# Mutating an antibody Fv against a Copia-like N-terminal domain

The target is a retrotransposon Copia-like N-terminal domain-containing protein from Pentapetalae, and this sequence may be just one domain of it.

Target: MAIVNLLPPSKGDHPGHLLVPIKLNRTNYPYWSKSMIHALTAKNKIGFINGSIEQPSEKDQPTEYTLWNQRNNMILSWLTHSVEPDLAKGVIHAKTAYQVWEDFKDQFS

Starting Fv: VH: EVQLVQSGAEVKKPGESLKISCQAFGYDDFLNPVEWIRQMPGQGLEWIGLIWPINSATNYNENFKGQATLSADKSSSTAYLQWSSLKASDTAMYFCARQPDYGGHSRALHYWGQGTMVTVSS VL: DVVMTQTPLSLPVTPGEPASISCTSGQSLLSSDGIIRLHWYLQKPGQSPKLLIYKVSDRASGVPDRFSGSGSGTDFTLKISRVEAEDVGVYFCSQFRNLRRTFGQGTKLEIK

The site combines a helical surface around Ile37, Ile46 and Asn50, the loop carrying Gly51, Ser52 and Glu54, and a helical stretch from Tyr98 to Asp106, with Ser109 beyond. Residues prefixed H: or L: belong to the binder's heavy or light chain, and unprefixed ones to the target. Numbering is sequential along each chain.

At the outset, H:Leu31 lies against Ile37, Ile46, Asn50 and Trp101, while H:Asp29 forms a salt bridge with Lys105. CDR-H2 meets Ile46 and the segment from Asn50 to Ser52, and L:Leu99 reaches Ser52 and Glu54.

Every structure and every change in binding described here comes from computation, not measurement. Each variant is built on, and compared with, the best design so far, the incumbent.

## 1. L:R97L

There is reason to expect that L:R97L leaves binding about as strong as before. Neither arginine nor leucine makes a lasting contact with the target from this CDR-L3 position, so trading a charge for a hydrophobic group has little to act on. The starting design remains the incumbent.

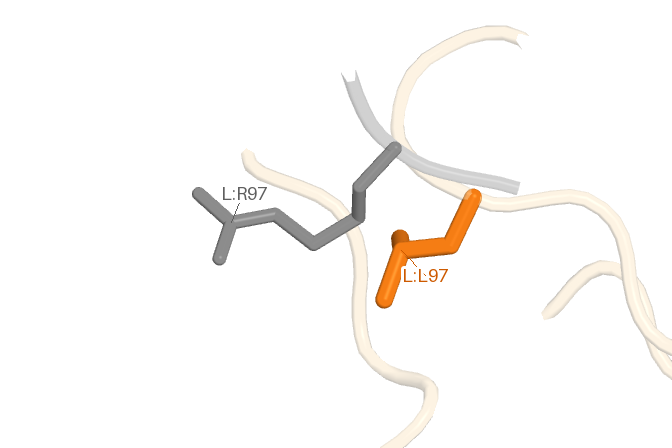
L:R97L, with no target residue near enough to draw; throughout the close-ups, old side chains are gray, new ones orange and target residues blue. These views use one predicted model apiece and draw its polar contacts as dashes; the text follows the consensus of the predictions, so the two can differ.

## 2. H:Y102K

For H:Y102K, the computed verdict is beneficial. The CDR-H3 tyrosine only grazes Lys105 and Ser109, and the lysine only grazes Ser109, so direct contacts do not explain the gain. A positive charge may suit the nearby helix, which carries Glu102, Asp103 and Asp106, though no salt bridge appears. This variant becomes the incumbent.

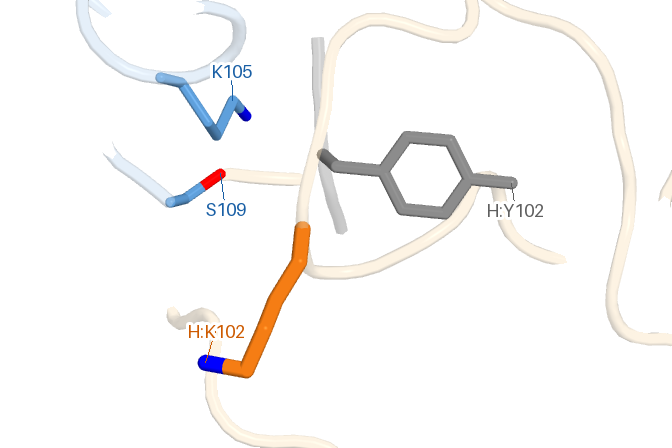
H:Y102K with Lys105 and Ser109.

## 3. L:L99G

With L:L99G present, the binder's hold on the target is predicted to loosen sharply. The CDR-L3 leucine rests against Ser52 and Glu54, whereas glycine offers only a backbone hydrogen bond to Glu54. A new hydrogen bond from H:Arg107 to the Asn50 backbone does not compensate. Lost cover over the target loop is the likely cost, perhaps along with a floppier CDR. The leucine stays.

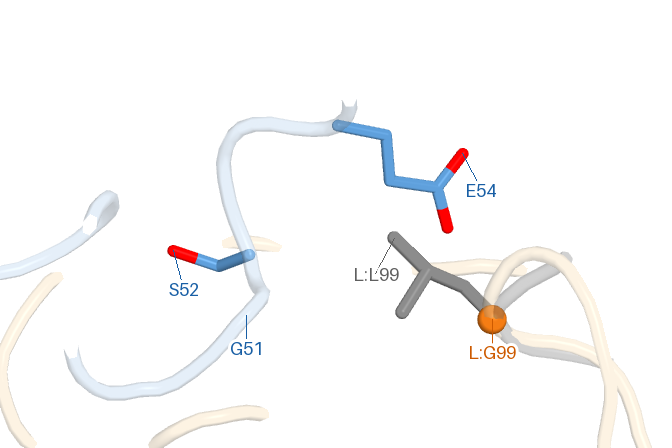
L:L99G with Gly51, Ser52 and Glu54.

## 4. H:A57K

In silico, H:A57K should not appreciably alter affinity. The CDR-H2 alanine just brushes Ser52, while lysine lies along it and hydrogen-bonds to its backbone; H:Lys102 also settles against Ser109. These extra contacts bring no clear return, possibly because ordering and desolvating a flexible side chain costs as much as it earns. The mutation is not kept.

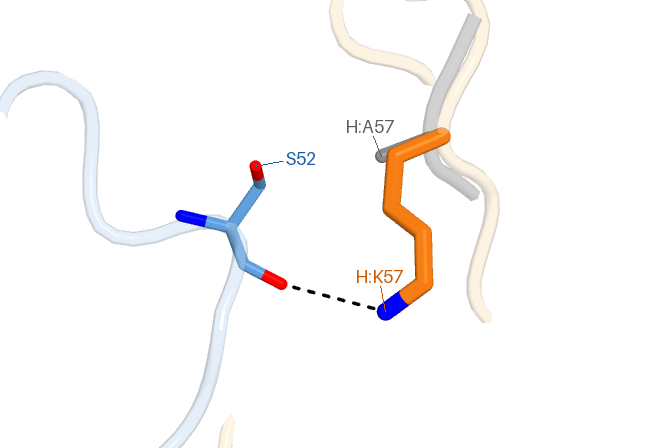
H:A57K with Ser52.

## 5. H:L31I

The binder is changed by H:L31I, and what follows in the model is impaired binding. Isoleucine keeps this CDR-H1 position's contacts with Ile37, Ile46 and Trp101 but loses Asn50, and the salt bridge from H:Asp29 to Lys105 disappears. The side chains are isomers, so this hydrophobic patch seems sensitive to shape: branching next to the backbone may shift how the loop sits. Leucine is retained.

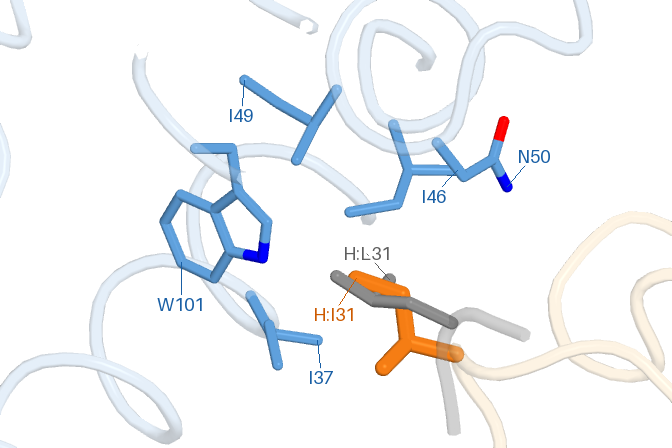
H:L31I with Ile37, Ile46, Ile49, Asn50 and Trp101.

## 6. H:K102V

We can expect H:K102V to make binding weaker. Valine sits against Asp106, where lysine has only a glancing contact with Ser109, and L:Asn98 gains contact with Glu54. Yet a nonpolar group offers little to a carboxylate, and the result fits the idea that lysine contributes through charge. H:Lys102 stays.

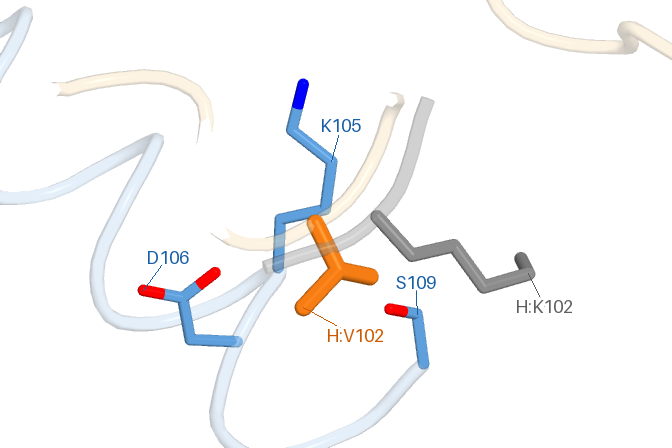
H:K102V with Lys105, Asp106 and Ser109, the old binder laid onto the new pose.

## 7. H:D28Q + H:N55D

The modelled verdict on H:D28Q + H:N55D is detrimental. Position H:28 in CDR-H1 has no persistent target contact with either residue. In CDR-H2, aspartate keeps the asparagine's contact with Ile46 but loses its hydrogen bond to Ser52. That loss, with a charge now beside a hydrophobic residue, makes H:N55D the likelier culprit, although the pair cannot be separated. Neither is kept.

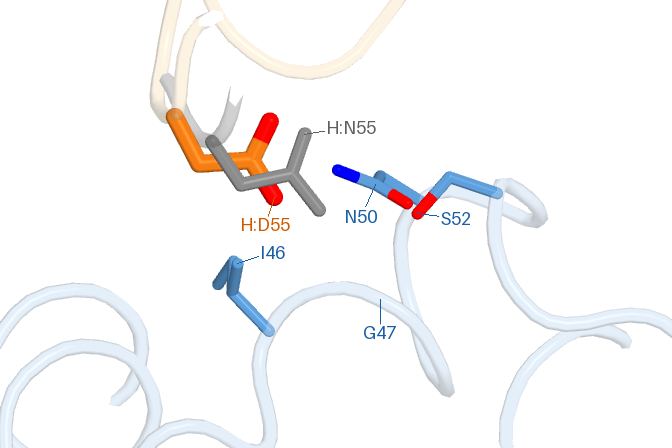
H:N55D with Ile46, Gly47, Asn50 and Ser52.

## 8. H:N55T + H:R107V

Provided H:N55T + H:R107V is present, the predicted hold on the target loosens greatly. In the incumbent, H:Asn55 touches Ile46 and hydrogen-bonds to Ser52, while H:Arg107 in CDR-H3 hydrogen-bonds to Tyr98. The variant cannot be placed reliably on the target, so its contacts are unknown. Shortening both polar side chains may remove support from separate parts of the site, but the blame cannot be divided. The incumbent stands.

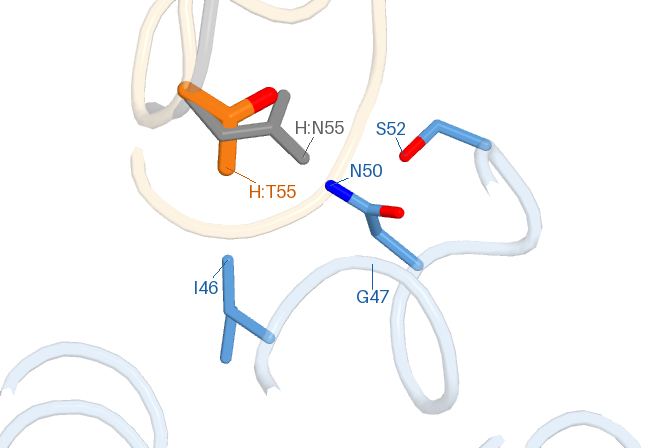
H:N55T with Ile46, Gly47, Asn50 and Ser52, the variant laid onto the earlier design's pose.

## 9. H:W52F

In silico, H:W52F should raise affinity. The CDR-H2 tryptophan covers Asn50, Gly51 and Ser52 and donates a hydrogen bond to the Asn50 backbone. Phenylalanine keeps contact with Asn50 and Ser52, and H:Arg107 now bonds to that backbone instead. The smaller ring may fit better while letting arginine take over the polar role, though the same arginine bond does not rescue L:L99G. This is the new incumbent.

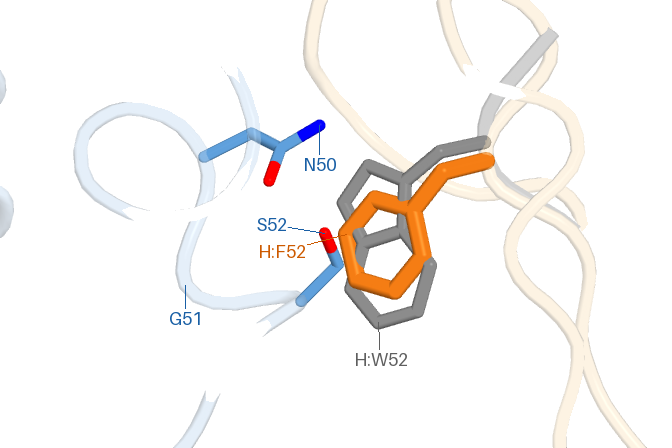
H:W52F with Asn50, Gly51 and Ser52.

## 10. H:G104K + H:S106G

CDR-H3 is changed by H:G104K + H:S106G, and the predicted consequence is enhanced binding. Glycine at H:104 scarcely reaches Glu102. Lysine lies against Glu102 and Asp106, makes a backbone hydrogen bond with Glu102 and forms a salt bridge with Asp103, a natural match for this acidic face. Position H:106 stays clear of the target before and after, but glycine there could help the loop bend, so credit belongs to the pair. Both are carried forward.

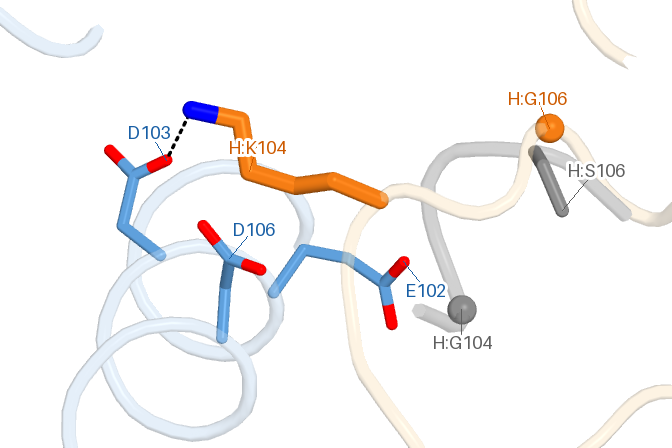
H:G104K + H:S106G with Glu102, Asp103 and Asp106, the old binder laid onto the new pose.

## 11. H:K104L

There is reason to expect that H:K104L makes binding much weaker. Leucine still meets Glu102 and Asp106, but the Asp103 salt bridge and the backbone hydrogen bond are gone. So are the bridge from H:Asp29 to Lys105 and the contact of L:Asp33 with Gln99, although H:Lys102 gains Ser109. This single change shows the lysine matters here, and suggests that bulk cannot replace its charge. It stays.

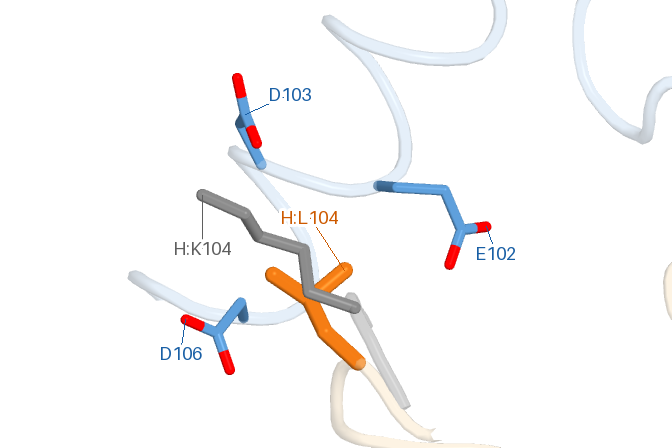
H:K104L with Glu102, Asp103 and Asp106.

## 12. H:F52Q + H:G103Y

For H:F52Q + H:G103Y, the computed verdict is severely detrimental. No trustworthy complex emerges, so only the old contacts can guide us. H:Phe52 lies over Asn50 and Ser52, and H:Gly103 in CDR-H3 skims Glu102, Lys105 and Asp106. Glutamine gives up the aromatic surface, while tyrosine may crowd the helix; either could be responsible. Both are dropped.

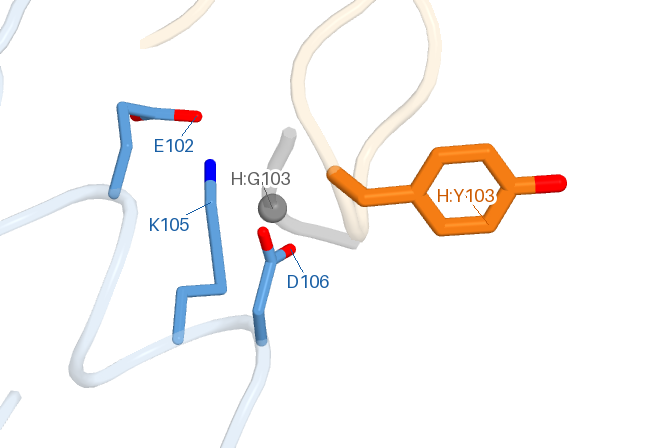
H:G103Y with Glu102, Lys105 and Asp106.

## 13. H:N55L + H:K104N

With H:N55L + H:K104N in place, the binder's grip is predicted to loosen markedly. Leucine at H:55 keeps Ile46 but cannot hydrogen-bond to Ser52. Asparagine at H:104 touches Asp106 and makes a backbone hydrogen bond with it, but gives up Glu102 and the Asp103 salt bridge. H:Lys102 gains contact with Ser109. Each mutation removes a polar interaction, so both plausibly contribute, and neither is kept.

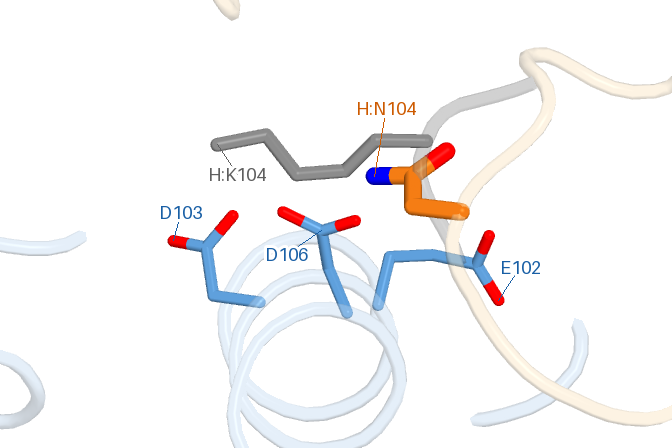
H:K104N with Glu102, Asp103 and Asp106.

## 14. H:K102S

In silico, H:K102S should lower affinity. The position itself remains marginal, with lysine brushing Lys105 and Ser109 and serine brushing Glu102. The telling change is at H:Lys104, which loses its Glu102 contacts and its Asp103 salt bridge, while H:Asp101 gains a backbone hydrogen bond to Lys105. Besides supplying charge, H:Lys102 may therefore help position the loop. It is retained.

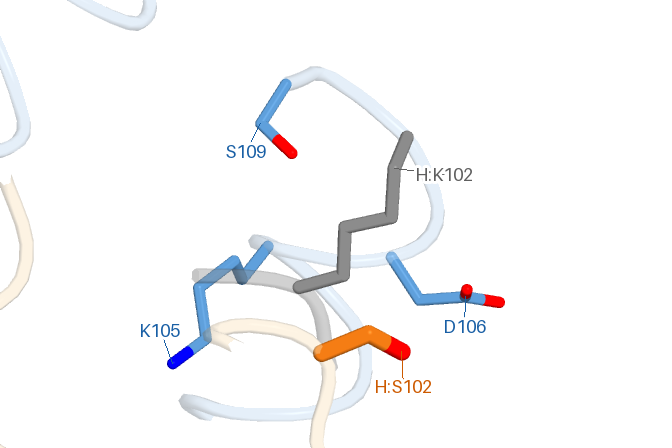
H:K102S with Lys105, Asp106 and Ser109.

## 15. H:N32L + H:G103N

The binder is changed by H:N32L + H:G103N, and a large impairment of binding is predicted. In CDR-H1, position H:32 only grazes Lys105 with either residue. Asparagine at H:103 lightly meets Tyr98, Gln99, Glu102 and Asp106, no longer Lys105, and H:Lys104 again loses Glu102 and the Asp103 bridge. Glycine may permit a close approach or backbone turn that larger residues disturb, though it is not replaced alone here. The incumbent stands.

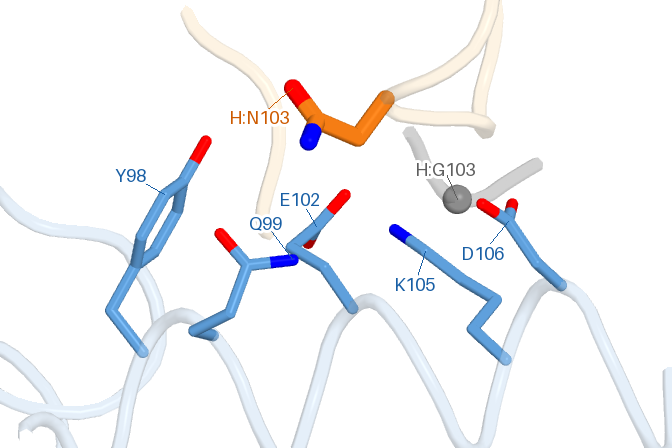
H:G103N with Tyr98, Gln99, Glu102, Lys105 and Asp106.

## 16. H:N55V

We can expect H:N55V to weaken binding. Valine makes only faint contact with Ile46 and Ser52, giving up both the snug fit and the hydrogen bond. This isolates the value of H:Asn55, and agrees with the paired variants in suggesting that the position needs a neutral polar group with enough reach. Asparagine stays.

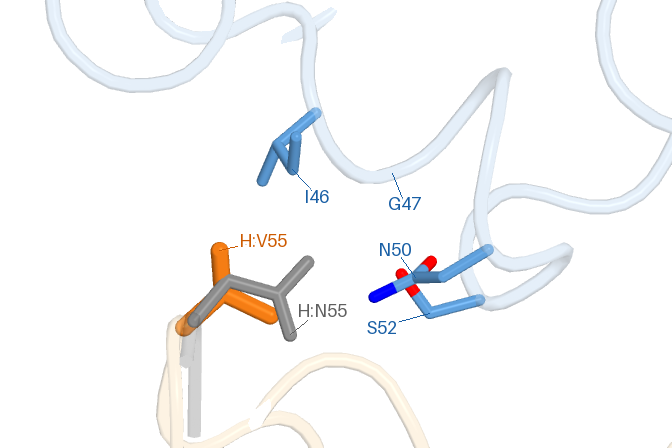
H:N55V with Ile46, Gly47, Asn50 and Ser52.

## 17. L:N98D

The modelled verdict on L:N98D is inconsequential. The CDR-L3 asparagine is at the edge of contact with Glu54, and aspartate brings a like charge close to it. Repulsion would be the obvious worry, but water may screen the charges at this peripheral position. The mutation is not adopted.

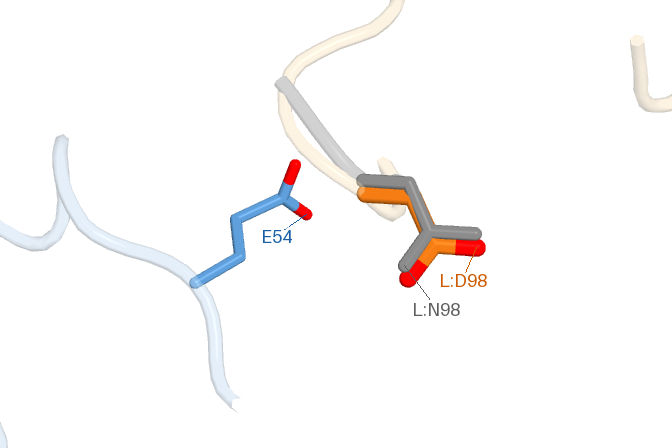
L:N98D with Glu54.

## What the target wants

The best design is variant 10, carrying H:W52F + H:Y102K + H:G104K + H:S106G. It is predicted to bind far better than the starting Fv, and its interface is modelled with confidence.

Final Fv: VH: EVQLVQSGAEVKKPGESLKISCQAFGYDDFLNPVEWIRQMPGQGLEWIGLIFPINSATNYNENFKGQATLSADKSSSTAYLQWSSLKASDTAMYFCARQPDKGKHGRALHYWGQGTMVTVSS VL: DVVMTQTPLSLPVTPGEPASISCTSGQSLLSSDGIIRLHWYLQKPGQSPKLLIYKVSDRASGVPDRFSGSGSGTDFTLKISRVEAEDVGVYFCSQFRNLRRTFGQGTKLEIK

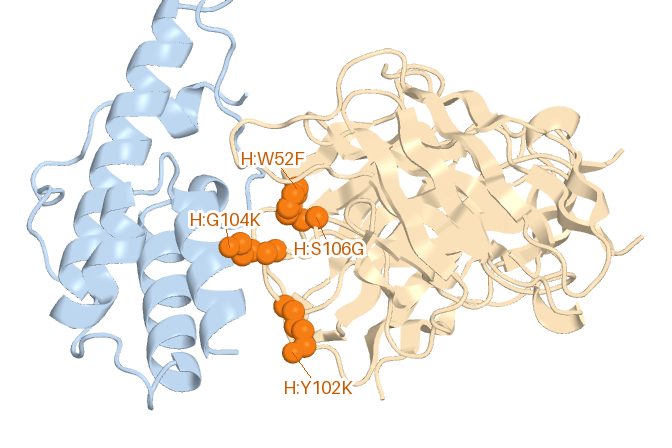
The final complex, with the target pale blue, the binder pale orange and side chains that differ from the start as orange spheres.

At the hydrophobic patch of Ile37, Ile46 and Trp101, the predictions favor leucine at H:31, with H:Ile54 also against Ile46 and H:Asp29 paired with Lys105. From Asn50 to Glu54, they favor phenylalanine at H:52, leucine at L:99 and asparagine at H:55 for its hydrogen bond to Ser52. H:Arg107 links the Asn50 backbone with Tyr98 and L:Asp33 meets Gln99, although neither is mutated alone.

On the acidic helix, the predictions favor positive charge: lysine at H:104 to pair with Asp103, and lysine at H:102 despite its slight direct contact. Glycine between them looks the safest choice, on the evidence of paired mutations only.

They argue against neutral replacements for either lysine, isoleucine at H:31, glycine at L:99 and losing the amide at H:55. The changes tried at H:57, L:97 and L:98 make little predicted difference, even where they add contacts.